User: The target is the minor tail protein of Phrappuccinovirus, possibly just one domain of it.

Target sequence: MIMERPQTYREAADWFVEGKLTFDQLHDAMGYLPPPETRREPQSLADIYDIADEPRGPNSTFWIAVLETCGKITLDQLVELLETVAEIHR

Starting minibinder: SKIEKLKEFAKAFLALAENPPSPTSLRLMAEGKKDFLKFVDDDDDDDDDDVRRMARRISRYIFLYIILFALQ

Expert: All structures here, and every rise or fall in binding, are computed predictions that no experiment has confirmed.

User: What does A15→H + R60→Y do to the binder?

Expert: Computed binding goes down. In the starting design, A15 in helix 1 rests against target A52, while R60 in helix 3 forms a salt bridge with target E68 and touches L75. The variant cannot be placed reliably, so its contacts are unknown. Crowding at 15 or the lost charge at 60 could be responsible.

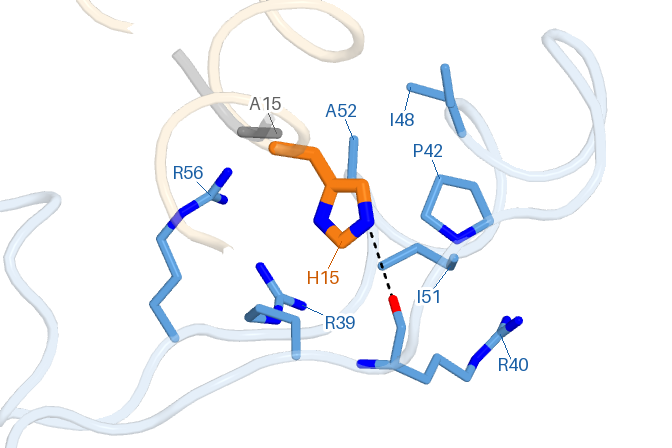
A15→H is shown near target I48, I51 and A52, with the old side chain gray, the new one orange and target residues blue. In every panel, a dashed line is a polar contact in that particular model; the discussion ignores those that don't recur across predictions.

User: How about I67→L, in helix 3?

Expert: Predicted affinity is essentially unchanged. Isoleucine only grazes target V79 and E83, and leucine grazes just E83. Exchanging similar hydrophobic side chains at such a loose contact seems to matter little, and the starting design remains the current lead.

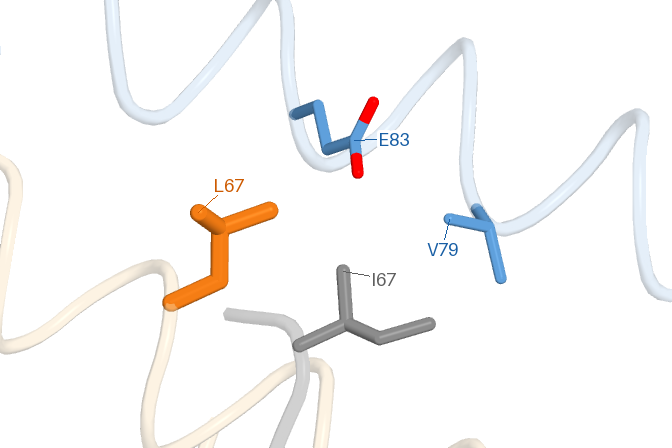
I67→L is shown with target V79 and E83.

User: And E8→K, in helix 1?

Expert: This variant outperforms the start in silico and becomes the current lead. Both side chains lie against target Y49, and binder I67 now sits more firmly on target E83. No new salt bridge appears, but the target is acidic, with D53 nearby, so trading a negative charge for a positive one may improve the electrostatics.

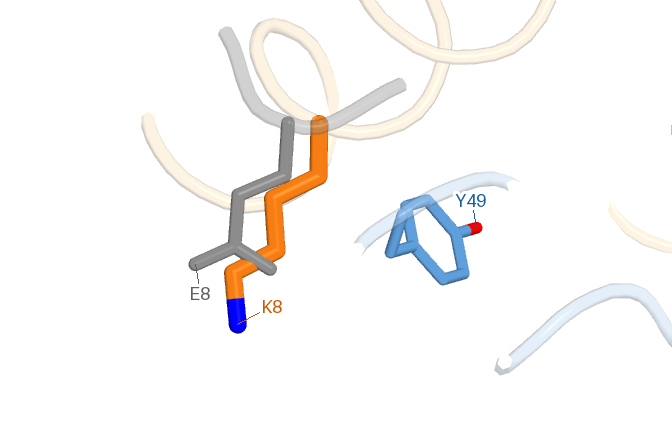
E8→K is shown beside target Y49.

User: What happens with L14→Y, in the same helix?

Expert: Predicted affinity decreases, and the mutation is dropped. Leucine only brushes target T69, whereas tyrosine hydrogen-bonds to the backbone of target T61 and meets F62 and A65. These added contacts look favorable and do not explain the loss.

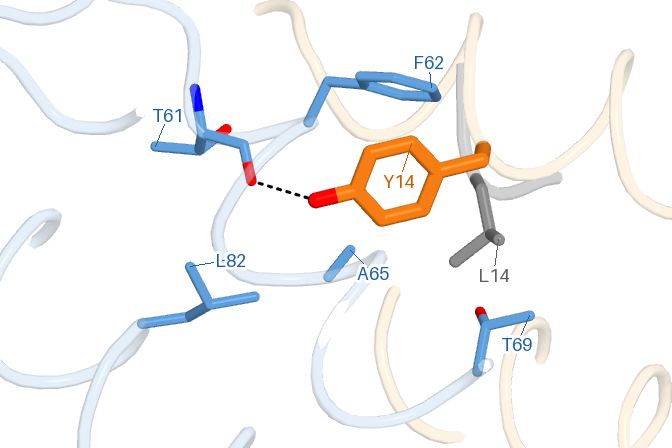
L14→Y is shown with target T61, F62, A65 and T69.

User: What about A15→V?

Expert: It is less likely to bind than the current lead, by the model. Alanine contacts target A52, and valine reaches I48 and I51 as well. The site may be too tight for a branched side chain, and valine also suits a helix less well than alanine does.

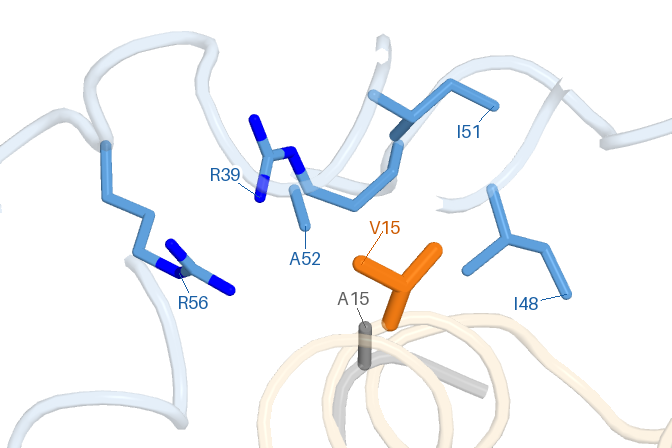
A15→V is shown with target I48, I51 and A52.

User: How does F9→V + L14→V fare?

Expert: The pair underperforms in silico. Both helix 1 positions are peripheral: residue 9 skims target Y49 before and after, and residue 14 trades a faint contact with target T69 for one with F62. That explains little, though two valines might weaken the helix or the binder's own core.

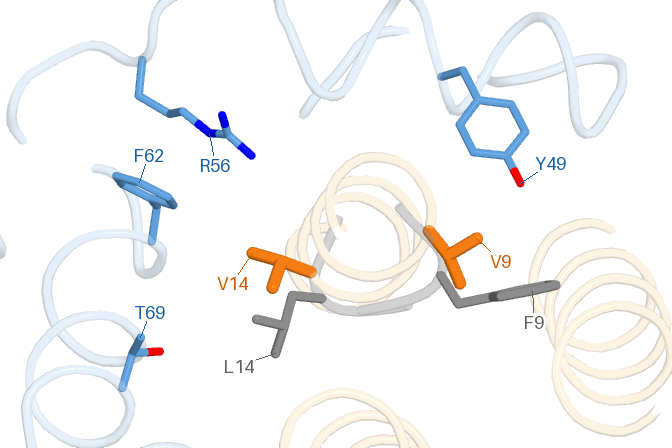
F9→V + L14→V is shown with target Y49, F62 and T69.

User: And Q72→Y, at the binder's C-terminus?

Expert: Computed binding stays about level, so the current lead stands. Glutamine has no lasting contact with the target. Tyrosine lies against target A86 and R90, and binder L71 also reaches A86, but contacts between two chain ends may be too mobile to add much.

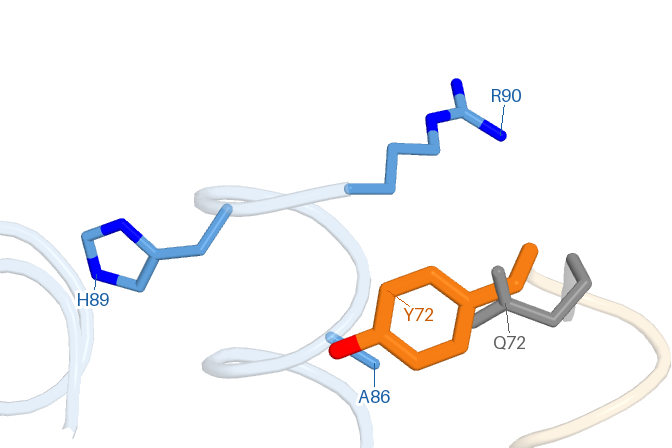
Q72→Y is shown with target A86, H89 and R90.

User: What comes of A12→V + L68→W?

Expert: It is predicted to destabilize the complex severely. In the current lead, A12 in helix 1 sits against target Y49, and L68 in helix 3 against target L82. The model finds no dependable arrangement for the variant. Both replacements add bulk at existing contacts, so either might force the surfaces apart.

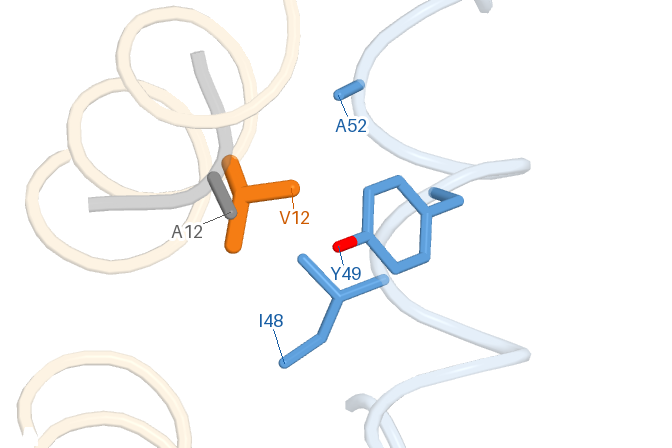
A12→V is shown with target I48, Y49 and A52.

User: What about G32→L + R57→V?

Expert: Predicted affinity hardly moves, and neither mutation is kept. In helix 2, leucine turns glycine's marginal contact with target L45 into real packing. In helix 3, valine gives up R57's salt bridge to target E68 and its hydrogen bond to the T69 backbone. Binder L14 gains contact with target F62, while binder E18 and Y61 lose hydrogen bonds. Gains and losses may be cancelling.

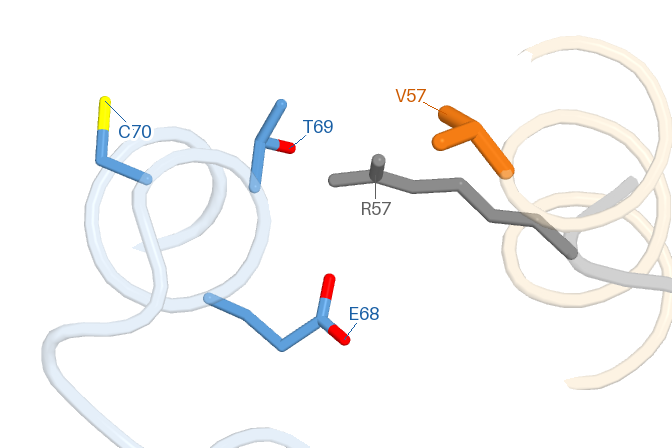
R57→V is shown with target E68, T69 and C70.

User: And L16→V + S25→R?

Expert: Computed binding drops sharply. Binder L16, in helix 1, normally meets target I48, and S25, in helix 2, just brushes target E41. The variant's position on the target is uncertain. Valine may be too short to reach I48, or arginine too large beside the target's loop.

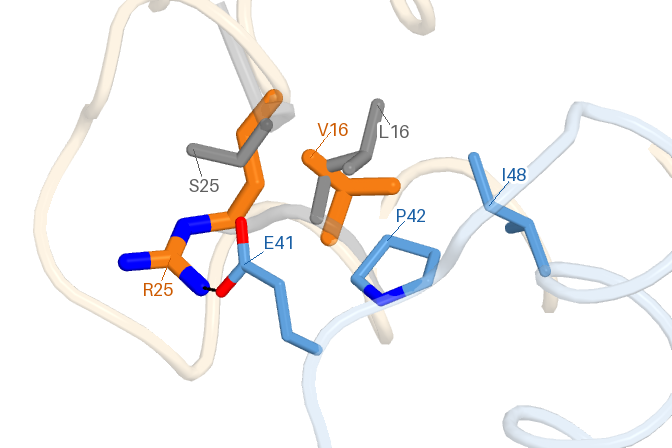
L16→V + S25→R is shown with target E41, P42 and I48.

User: How does R57→Q + I67→E do?

Expert: It is far less likely to bind, by the model, and has no trustworthy docked structure. Glutamine cannot keep R57's salt bridge with target E68, and glutamate puts a negative charge where I67 touches target V79 and E83. Repulsion from this acidic face is plausible, though the two effects are not separated.

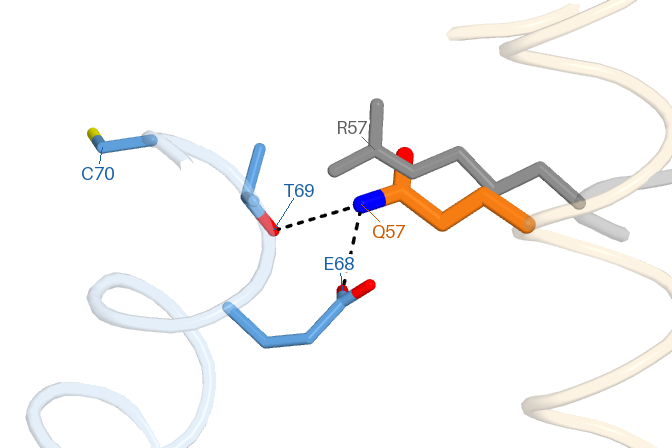
R57→Q is shown with target E68, T69 and C70.

User: What about A12→Y + A15→V?

Expert: This variant underperforms heavily in silico. The two alanines fit against target Y49 and A52, and with both enlarged the binder no longer docks convincingly. A15→V alone causes a smaller predicted loss, which suggests that tyrosine at 12 adds to the damage, perhaps by crowding Y49.

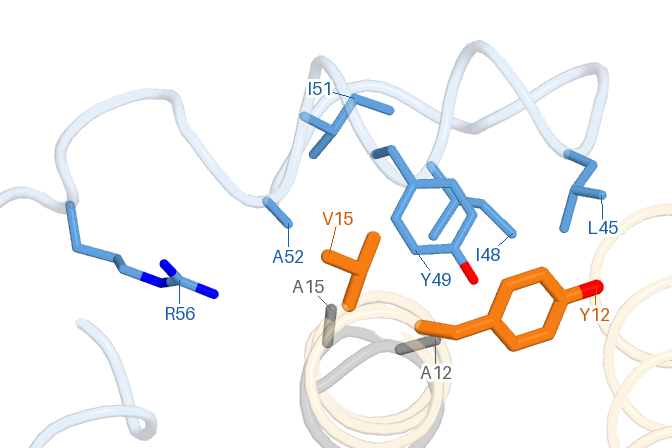
A12→Y + A15→V is shown with target I48, Y49, I51 and A52.

User: What does G32→L + I67→R give?

Expert: Predicted affinity increases greatly, and this becomes the current lead, with K8 retained. L32 covers target L45, which glycine scarcely reaches, and R67 replaces isoleucine's packing against target V79 and E83 with a salt bridge to E83. Helix 3 also resettles: binder Y61, Y65 and L68 gain contacts with target L78, L82 and E83 respectively, while a few others fade. Both mutations suit their surroundings, but neither is tested alone, so the credit belongs to the pair.

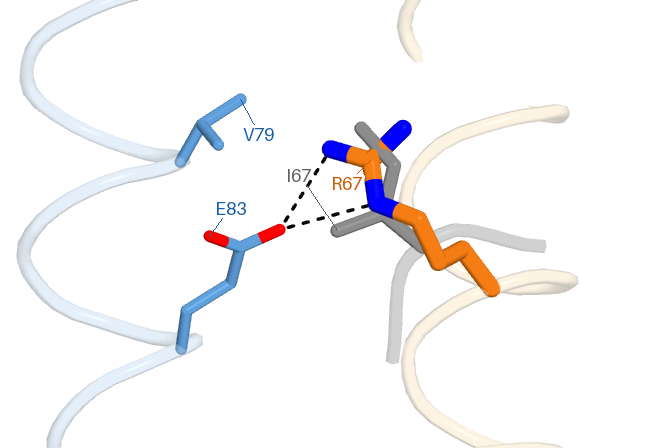
I67→R is shown with target V79 and E83.

User: What does L14→Y do in this background?

Expert: Computed binding is about the same, so it is not adopted. Leucine skims target R56 and A65, while tyrosine hydrogen-bonds to target T61 and the F62 backbone and leans on F62. Binder Y61 shifts from target L78 toward E68 and L75, and binder Y65 leaves target L82, which may offset any benefit.

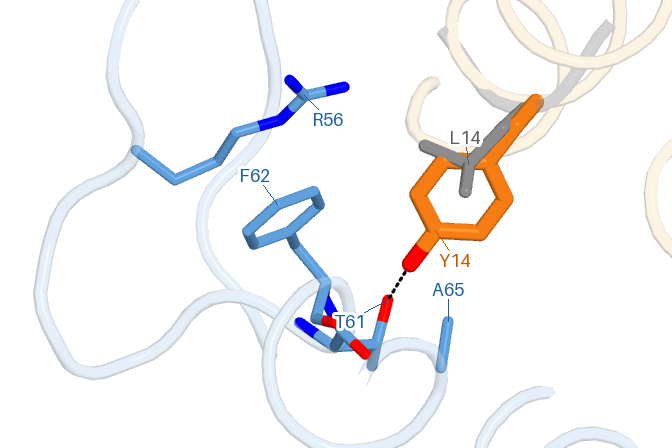
L14→Y is shown with target R56, T61, F62 and A65.

User: And A12→K + R60→S?

Expert: The pair is predicted to destabilize the complex strongly, leaving no reliable binding geometry. In the current lead, A12 touches target Y49, and R60 lies along target L75 and forms a salt bridge with D76. Lysine may not fit, and serine cannot make that bridge. Every enlargement at 12 accompanies a large predicted loss, but always alongside a second mutation.

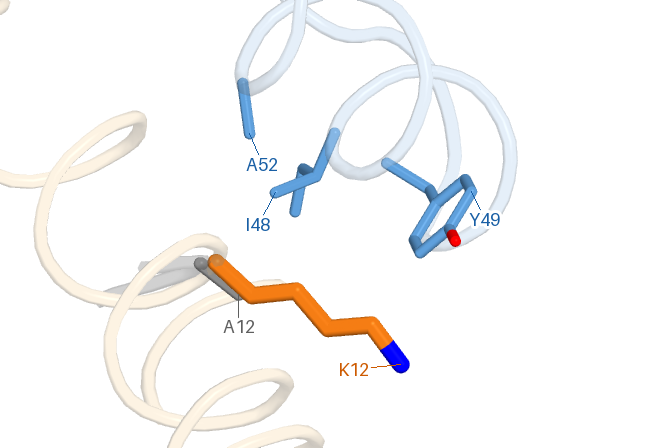
A12→K is shown with target I48, Y49 and A52.

User: What about N19→R, in the loop after helix 1?

Expert: Predicted affinity decreases steeply. Asparagine hydrogen-bonds to the backbone of target R39 and nestles against that residue. Arginine keeps the bond but lies against target E41 instead. Some contacts form elsewhere, while helix 3 loses packing against target L78 and L82. The longer side chain may alter how the whole binder sits.

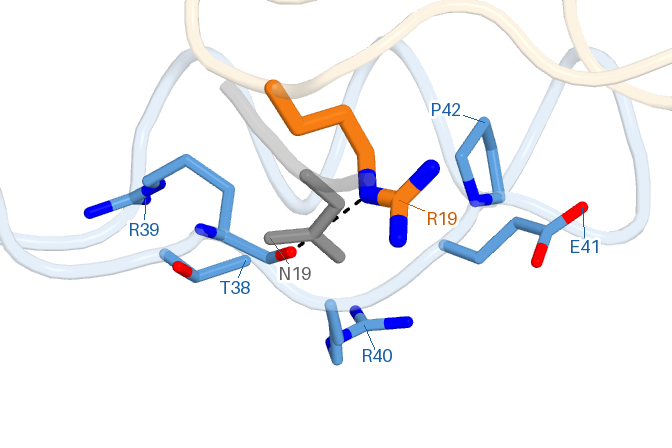
N19→R is shown with target R39, R40 and E41.

User: And N19→E?

Expert: By the model, it too is much less likely to bind. Glutamate retains both contacts with target R39, but binder E18 stops packing against R39, and binder Y61 and Y65 again slip from target L78 and L82, despite other helix 3 gains. Since both charges fare poorly, asparagine's compact, neutral side chain may be what matters, though the contacts do not fully explain so large a drop.

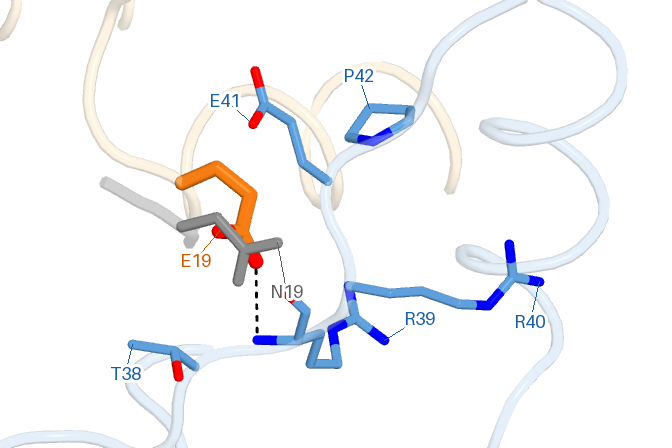
N19→E is shown with target R39, R40 and E41.

User: How does L14→Y + A17→L fare?

Expert: Computed binding goes up, and both mutations are kept. Where leucine only skims the target, Y14 hydrogen-bonds to T61 and lies against T61, F62 and A65. Residue 17, also in helix 1, makes no consistent target contact before or after. Binder L32, R57 and R60 gain contacts with target Y49, L75 and V79 respectively, while binder K11 loses its salt bridge to target D53 and binder Y61 and L64 leave target L78. Because L14→Y alone is neutral in this background, L17 appears to make the difference, perhaps by steadying the helix or positioning the tyrosine.

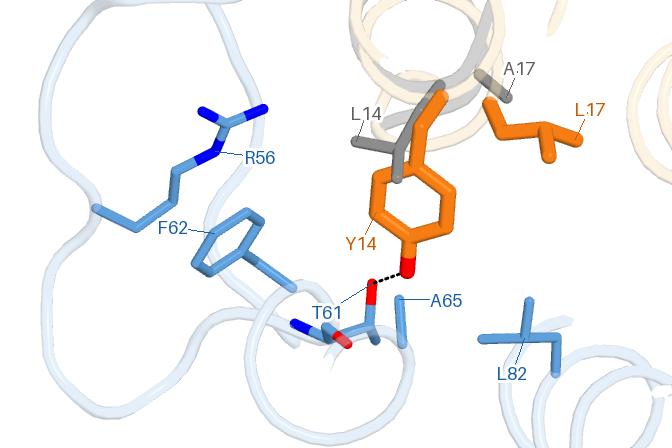
L14→Y + A17→L is shown with target T61, F62 and A65.

User: Which design is best overall?

Expert: That last variant, carrying E8→K + L14→Y + A17→L + G32→L + I67→R. It far outperforms the start in silico, and its interface is modelled with confidence.

Final sequence: SKIEKLKKFAKAFYALLENPPSPTSLRLMAELKKDFLKFVDDDDDDDDDDVRRMARRISRYIFLYIRLFALQ

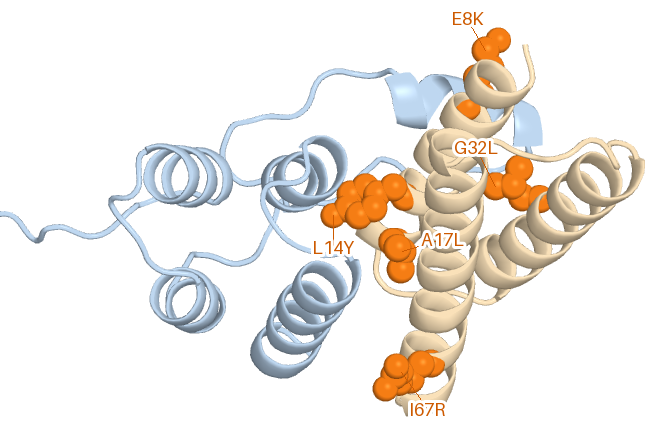
The final complex is shown with the target pale blue, the binder pale orange and side chains that differ from the start as orange spheres.

User: What does this target want from a binder?

Expert: The predictions favor close hydrophobic packing around target L45, I48, Y49 and A52, with alanines at binder positions 12 and 15 and leucines at 16, 28 and 32. Beside that patch, they favor keeping N19 against target R39, along with E18, which pairs with target R39 and R56. Tyrosine at 14 reaches target T61 and F62, but is favored only with leucine at 17, and lysine is preferred over glutamate at 8.

Along helix 3, the predictions favor positive charge facing the target's acids: binder R57, R60 and R67 pair with target E68, D76 and E83, while binder L64 and L68 cover target L82 and A86.

They argue against enlarging 15 or putting a long, charged residue at 19. From paired mutations only, they also caution against bulk at 12, an acid at 67 and losing the arginine at 60. Extra contacts alone do not ensure better predicted binding, as valine at 15 and tyrosine at 72 show.